Client: What surface of the target does this nanobody cover?

Consultant: It lies across two helices and their neighbouring loops on a serine hydrolase from Conchiformibius steedae. All structures and changes in binding here are predictions rather than measurements.

Client: The target is: MPMFDDGATLLLLDDAAQSQEWMRLWARAYPETWYGCVDAADGLARMQEACAKSHGDLAVVAQGGAAAAVVSWWNNADWRTQQRTKAVIVCAPDDYQHCLQTVRFSCRTAWVCRADHAEIWRSDAEAAGARVLIPAPADAPQARGQWHWGMQLLAEMLDYG

The starting nanobody is: EVQLLESGGGLVQPGGSLRLSCAASGRTSGISVMAWFRQAPGKERELVSEINRRGRTVYADSVKGRFTISRDNSKNTLYLQMNSLKPEDTAVYYCNAISLFRGTLEDYWGQGTLVTVSS

Structure prediction before any mutation:
């Protein structure tokens, strides 16, 4: 993983209600990570603290209920923090949330959805500046435990050259 | 294509010490983290300690101050020095390695070595 050897920090936000094995594996495997199980009540403050303790580029990956924390954090981030953030990947929660109606991402942002839920998110995600992605069932996070497709997506989003 | 071989387990009295070793062979250059896990009968496997290639270490709260993880990069060997052993440390200890290369994550486990702490 050449793109993560050189000082980018990967912020991994797991759903406090339903944490995922692949996020814990990523937290162990990538050289510079912050991992937290968050909910809507504490996610913003925890992300602000993690960003303050890190330097260099950021990449953010969140799943499920942590999506709202990422949106709240982006809306409260100063321009320098937004500039440091090179990629945002969110695995959409199963239930629709209104969090995207007030956000506009200025970095490459992927909203990863199940096929049967992509359309409930599509209008809001695209208006927020996110790209809706619908992996095949074999490539979905729950299908593999390691989510290899997601690792490739992250590498692609950071390897903009 | 990474093989892990643990050694150093055995029977020890409470308060005693053991040193576990895990020799890694095969394509070891991609290993990003090595770790010790343990599993007591009837319990879930739990992380004991890990060390990444940059030297970052993590310890379970139950072993902090008593256990020390280290690695010898020249021998591709992971160690766990276990001091002040308690009966609660009785478990099968597993070596774990994660290889991360070009977006591919591979997770390797050894067969385990038994540590018994009993009076």
């Amino acid at each position: 993983m050449p793109m993560f050897d050189d000082g980018a920090t990967l912020l991994l936000l797991d759903d406090a209600a339903q944490s995922q094995e692949w996020m814990r594996l990523w937290a162990r495997a990538y050289p510079e990570t912050w991992y937290g199980c968050v909910d809507a009540a504490d996610g913003l403050a925890r992300m602000q603290e993690a960003c303050a303790k890190s330097h260099g580029d950021l990449a953010v990956v969140a799943q499920g209920g942590a999506a709202a924390a990422v949106v709240s954090w982006w809306n409260n981030a100063d321009w320098r923090t937004q500039q440091r953030t090179k990629a945002v990947i969110v695995c959409a929660p199963d239930d629709y949330q209104h969090c995207l109606q007030t956000v506009r991402f200025s970095c490459r942002t992927a909203w990863v959805c199940r096929a049967d839920h992509a359309e409930i998110w599509r209008s809001d995600a695209e208006a927020a500046g996110a790209r809706v992605l619908i992996p095949a069932p074999a490539d979905a996070p729950q299908a593999r435990g390691q989510w290899h497709w997601g690792m490739q997506l992250l590498a692609e989003m950071l390897d903009y050259g | 294509e990474v093989q892990l071989l643990e050694s150093g387990g055995g029977l020890v009295q409470p308060g005693g010490s053991l040193r576990l070793s895990c020799a890694a062979s095969g394509r070891t250059s991609g290993i990003s983290v090595m770790a010790w896990f343990r599993q007591a009968p009837g319990k879930e496997r739990e992380l004991v300690s890990e060390i990444n290639r940059r030297g970052r270490t993590v310890y379970a709260d139950s072993v902090k101050g008593r256990f020390t993880i280290s690695r010898d990069n020249s021998k591709n060997t992971l160690y766990l020095q276990m001091n002040s052993l308690k009966p609660e440390d009785t478990a099968v200890y597993y070596c774990n390695a994660i290889s991360l290369f070009r977006g591919t994550l591979e997770d390797y486990w050894g067969q385990g070595t038994l540590v018994t702490v009993s009076s």

How do they meet?

Consultant: Numbering is sequential along each chain, not by an antibody scheme. The binder's Val33, Phe37, Glu50, Asn96 and Ile98 surround target Arg28, while its Leu100 and Leu105 cover target Ala29 and Met151. Each mutant is compared with the template, the best design so far.

Client: What does Leu100→Phe/Gly103→Arg do in CDR3?

Consultant: It is expected to hurt. In the template, Leu100 rests against target Ala29, Tyr30 and Met151, and Gly103's backbone hydrogen-bonds to target His148. The mutant has no reliable pose, so crowding by the larger side chains is only a guess.

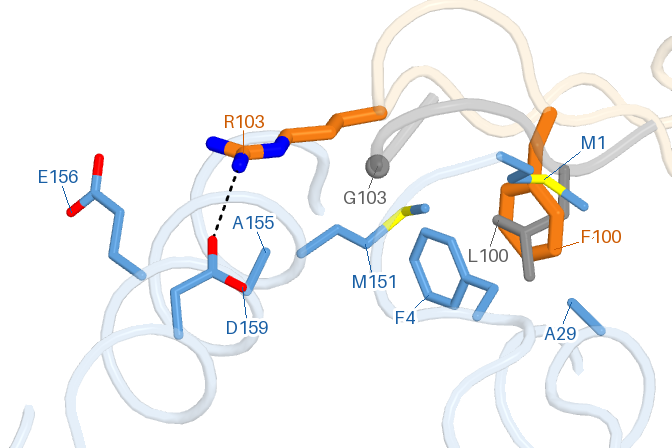
Leu100→Phe/Gly103→Arg near target Ala29, Met151 and Ala155, with old side chains gray, new ones orange and target residues blue. The close-ups each come from a single predicted structure, whose polar contacts are dashed; the discussion ignores those that don't recur across predictions.

Client: And Gly103→Leu/Thr104→Asn/Leu105→Ile, in the same loop?

Consultant: This is expected to help, and it becomes the template. Leu103 keeps the backbone bond and adds packing against target Gln152 and Ala155. Ile105 reaches target Trp26, and both its backbone and Asn104 hydrogen-bond to target Gln146. Elsewhere, binder Arg56 pairs with target Glu32, while Leu100 leaves Met151. Broader coverage probably contributes, though no single replacement can take the credit.

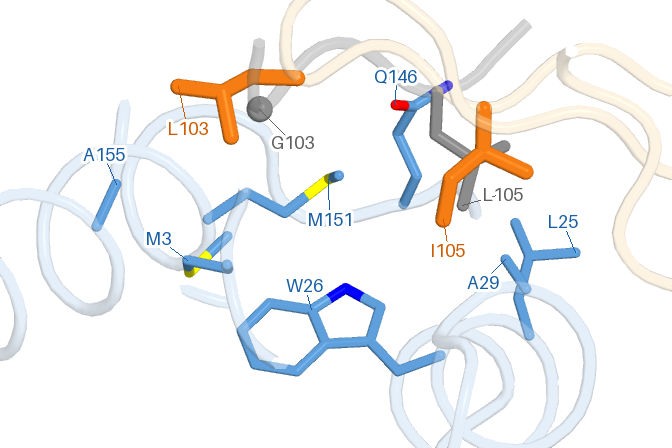
Leu105→Ile and Gly103→Leu, with target Trp26, Gln146 and Ala155.

Client: What about Ala35→Gln/Ile98→Val/Ile105→Tyr, spanning CDR1 and CDR3?

Consultant: It is expected to hurt badly, and cannot be placed reliably. Ala35 and Ile98 border target Arg28, while Ile105 occupies a hydrophobic patch formed by target Leu25, Trp26, Ala29 and Met151. Tyrosine may be too large there.

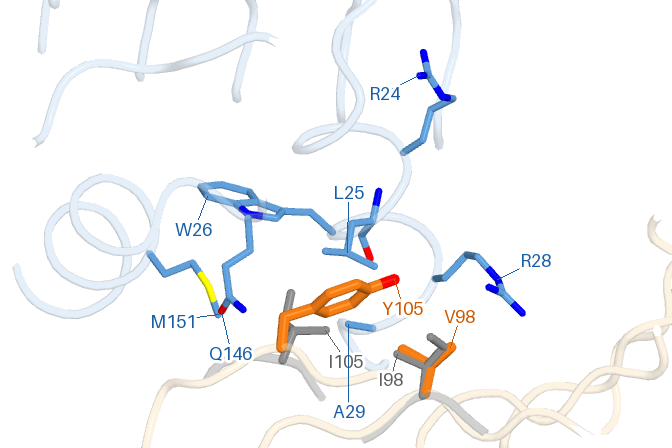
Ile105→Tyr and Ile98→Val overlaid on the template's pose, near target Leu25, Trp26 and Arg28.

Client: How does Leu100→Lys/Ile105→Thr fare?

Consultant: Predicted binding is hurt severely. No dependable pose emerges, but charge and a hydroxyl plausibly suit the target's nonpolar surface around Ala29 less than the original hydrocarbon does.

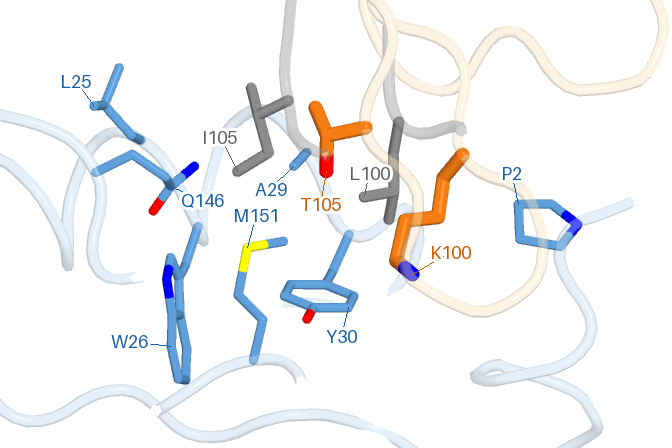
Leu100→Lys/Ile105→Thr beside target Ala29, Tyr30 and Met151.

Client: And Thr57→Ile/Asp107→Glu, in CDR2 and CDR3?

Consultant: The pair is expected to help, and both are carried forward. Asp107 has no lasting contact, whereas glutamate, one carbon longer, forms a salt bridge with target Arg28. Framework Phe37 also regains its packing on that arginine. Position 57 stays clear of the target, so the added reach is the likelier cause.

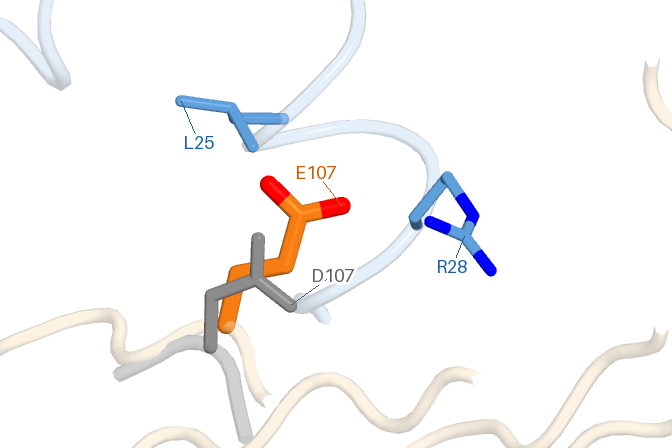
Asp107→Glu with target Leu25 and Arg28.

Client: What happens with Leu100→Gly/Ile105→Val?

Consultant: It is expected to hurt greatly. There is no trustworthy pose to inspect, but both replacements remove carbon that covers the target around Ala29, and glycine may also loosen the loop.

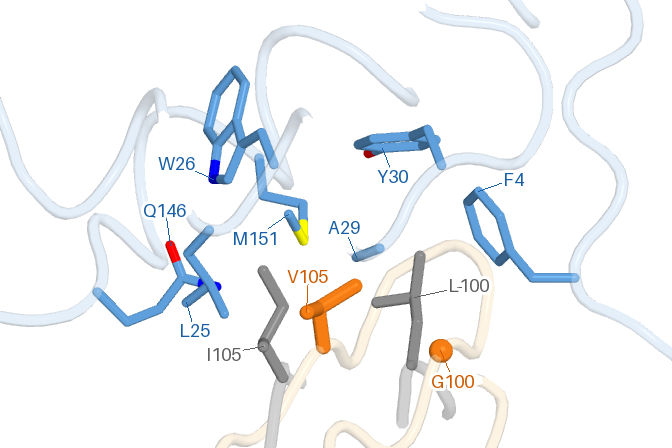
Leu100→Gly/Ile105→Val near target Trp26, Ala29 and Tyr30.

Client: And Ser32→Gln/Arg54→Tyr/Leu100→Lys, one in each CDR?

Consultant: Together they hurt predicted binding sharply. Gln32 loses serine's hydrogen bond to the backbone of target Ala29, Tyr54 trades a salt bridge with target Glu32 for packing on Pro31, and Lys100 only grazes the surface leucine covered. Binder residues 103 to 105 also lose their hydrogen bonds, suggesting that CDR3 shifts.

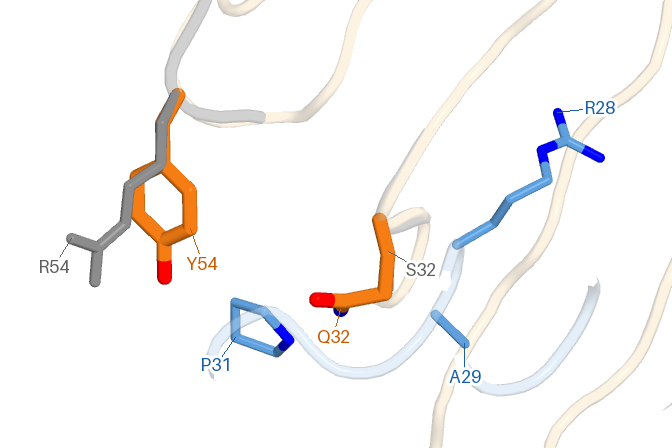
Arg54→Tyr and Ser32→Gln near target Ala29 and Pro31, with the template overlaid on the mutant's pose.

Client: What of Arg53→Lys/Asn104→Glu/Ile105→Leu?

Consultant: Little change is expected, so the template stays. Glu104 hydrogen-bonds to target His148 instead of Gln146, and Leu105 keeps isoleucine's contacts apart from target Trp26. Position 53, in CDR2, has no stable partner either way. These look like roughly even trades.

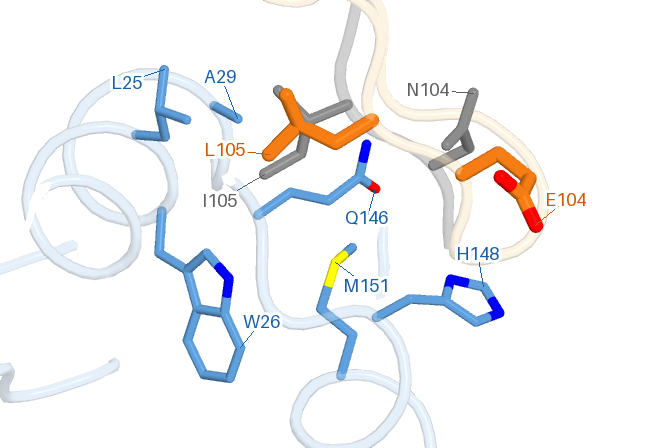
Ile105→Leu and Asn104→Glu with target Trp26, Gln146 and His148.

Client: How about Asn52→Trp/Ile105→His?

Consultant: This mutant is expected to hurt considerably, and its pose is uncertain. Asn52, in CDR2, only brushes target Pro31. Tryptophan may not fit there, or polar histidine may suit the hydrophobic patch poorly.

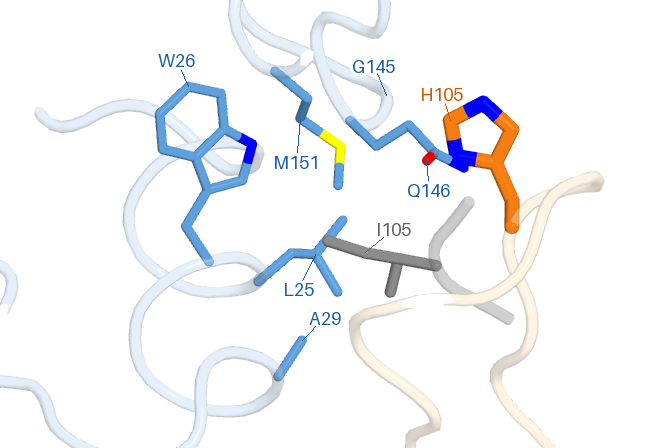
Ile105→His overlaid on the template's pose, among target Leu25, Trp26 and Met151.

Client: And Glu50→Ala/Leu100→Glu?

Consultant: Expect it to hurt a great deal. Alanine cannot make Glu50's salt bridge from CDR2 to target Arg28, and Glu100 puts charge where leucine meets target Ala29 and Tyr30. Either could matter, and no credible pose distinguishes them.

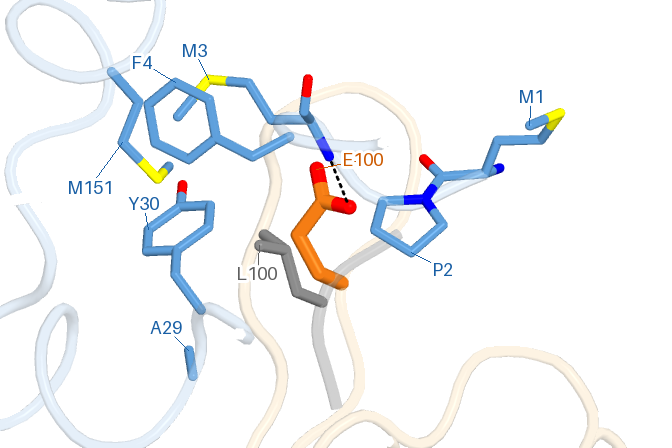
Leu100→Glu near target Met1, Ala29 and Tyr30.

Client: What does Glu50→Asp/Ile98→Glu/Leu100→Ala do?

Consultant: It is also expected to hurt heavily, with no settled pose. Aspartate keeps the charge but may fall short of target Arg28, while the other replacements strip away hydrophobic side chains that flank target Ala29.

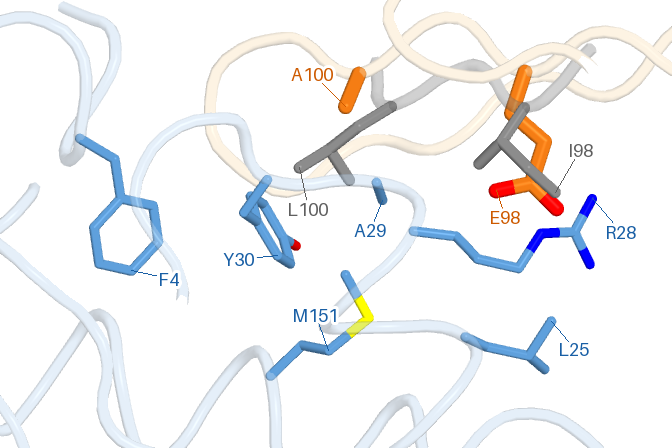
Ile98→Glu and Leu100→Ala beside target Arg28, Ala29 and Tyr30.

Client: And Arg54→Gln/Leu103→Ala?

Consultant: Predicted binding holds about level, and neither is kept. Gln54 lies against target Pro31 instead of pairing with Glu32, and Asn104 loses its hydrogen bond. Ala103 keeps its backbone bond but gives up target Ala155, which binder Arg102 now covers, perhaps in compensation. The Arg54 salt bridge appears dispensable.

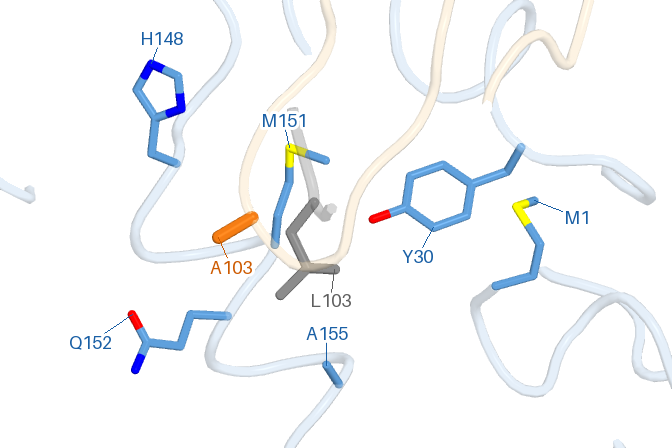
Leu103→Ala with target His148, Gln152 and Ala155.

Client: What about Asn104→Leu/Ile105→Thr?

Consultant: That is expected to hurt substantially. Leu104 exchanges the hydrogen bond to target Gln146 for contact with Met151. Thr105 bonds to Gln146 but loses target Leu25 and Trp26, and binder Val33, Leu100 and Leu103 lose contacts too. New CDR2 interactions, including Arg53 pairing with target Asp5, apparently cannot compensate.

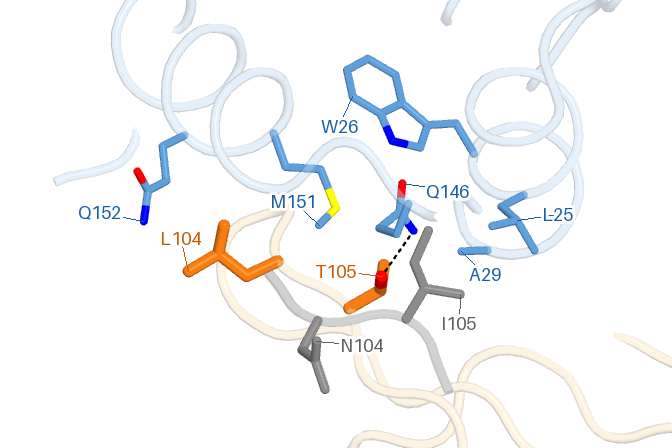
Asn104→Leu/Ile105→Thr near target Leu25, Trp26, Gln146 and Met151.

Client: How does Arg53→Lys/Leu103→Phe turn out?

Consultant: It is expected to help, and both replacements enter the template. Phe103 settles against target Tyr30, Leu154, Ala155 and Leu158, and its backbone bond moves from His148 to Tyr30. Burying the ring probably outweighs the contacts that Asn104 and Ile105 lose with target Gln146, and Val33 with Arg28. Lys53 makes no lasting contact.

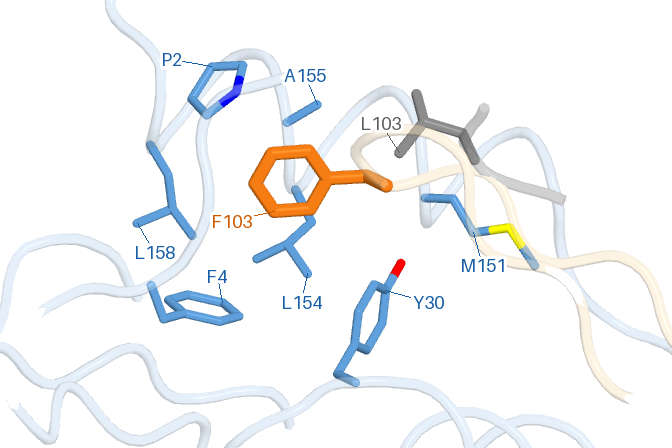
Leu103→Phe among target Tyr30, Leu154, Ala155 and Leu158.

Client: And Gly55→Asp/Phe103→Leu?

Consultant: The prediction is that it hurts. Leu103 touches target Met1 and Ala155 but loses Tyr30, Leu154 and Leu158. Position 55, in CDR2, stays off the target, so this supports the ring's value, although replacing glycine could have its own cost.

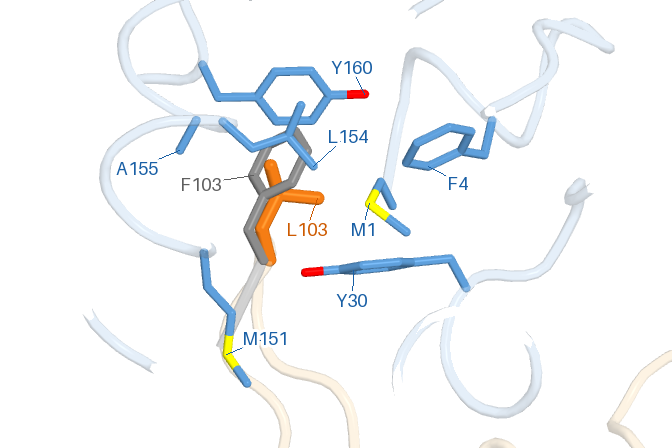
Phe103→Leu with target Met1, Tyr30, Leu154 and Ala155.

Client: What does Phe101→Tyr/Glu106→Tyr do in CDR3?

Consultant: It is expected to hurt. The template's Glu106 hydrogen-bonds to target His148, whereas neither tyrosine engages the target, and nor does Phe101. Binder Phe103 and Ile105 actually gain some packing, so the contacts do not clearly explain the result.

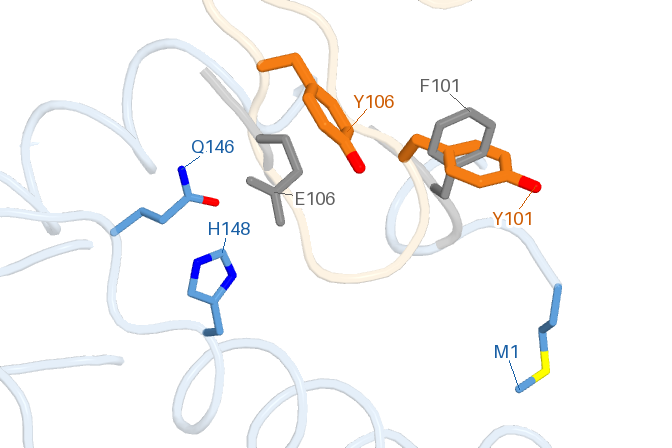
Phe101→Tyr/Glu106→Tyr near target Met1, Gln146 and His148.

Client: And Val33→Ala/Glu106→Asn?

Consultant: No real difference is predicted, and the template stands. Position 33, in CDR1, skims target Arg28 either way, with some packing rearranged nearby. Asn106 also loses the bond to target His148, so that loss alone probably does not explain the tyrosine mutant.

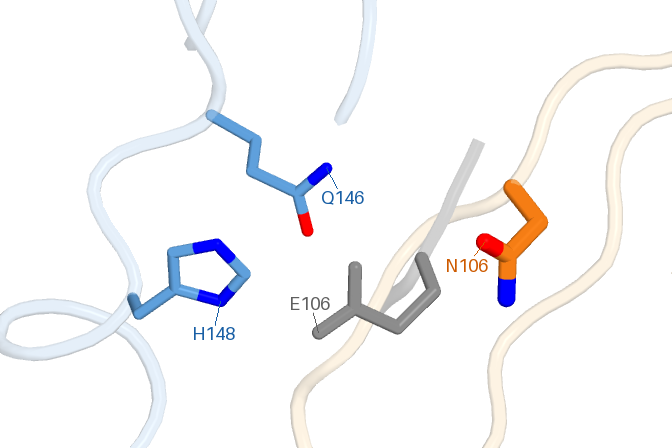
Glu106→Asn beside target Gln146 and His148.

Client: What about Arg54→Tyr/Arg102→Asp/Glu107→Asn?

Consultant: These are expected to hurt markedly. Tyr54 leaves target Glu32 for Asp5 and Pro31, Asp102 loses a faint touch on target Met1 and Tyr30, and Asn107 gives up target Leu25 and the Arg28 salt bridge. Since losing Arg54 is tolerated elsewhere, Glu107 is a plausible key, though tyrosine itself may be unwelcome.

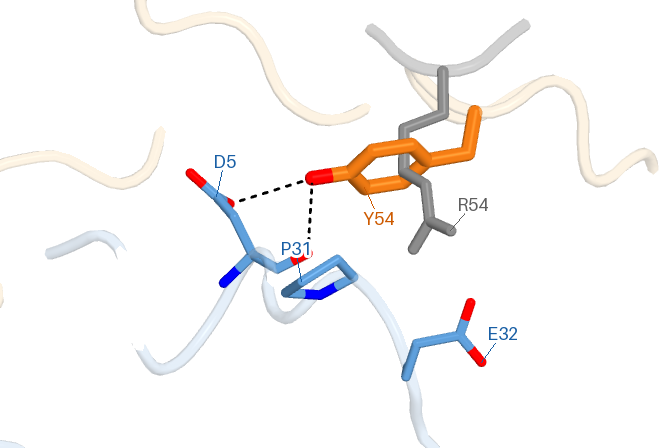
Arg54→Tyr with target Asp5, Pro31 and Glu32.

Client: Which design is best overall?

Consultant: The one carrying Arg53→Lys/Thr57→Ile/Gly103→Phe/Thr104→Asn/Leu105→Ile/Asp107→Glu. It is predicted to bind far better than the start, with moderate confidence in the interface. Its sequence is: EVQLLESGGGLVQPGGSLRLSCAASGRTSGISVMAWFRQAPGKERELVSEINKRGRIVYADSVKGRFTISRDNSKNTLYLQMNSLKPEDTAVYYCNAISLFRFNIEEYWGQGTLVTVSS

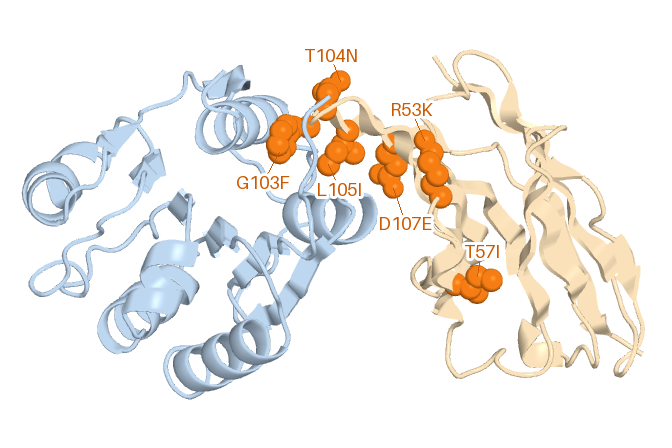
The whole complex, with the target pale blue, the binder pale orange and side chains that differ from the start as orange spheres.

Client: So what does this target want from a binder?

Consultant: The predictions favor enclosing target Arg28, with Glu50 and Glu107 supplying opposite charge, Asn96 a hydrogen bond, and Phe37 and Ile98 packing. They also favor hydrophobic CDR3 side chains: leucine at 100 beside target Tyr30, phenylalanine at 103 against target Leu154 and Leu158, and isoleucine or leucine at 105 between target Leu25 and Met151. Binder positions 33, 53, 54, 104 and 106 accept some replacements.

They argue against shortening or neutralizing the glutamates around Arg28, putting charged or tiny residues at 100, and using smaller, polar or aromatic residues at 105. Those warnings come from combined replacements, so each position's share remains an inference.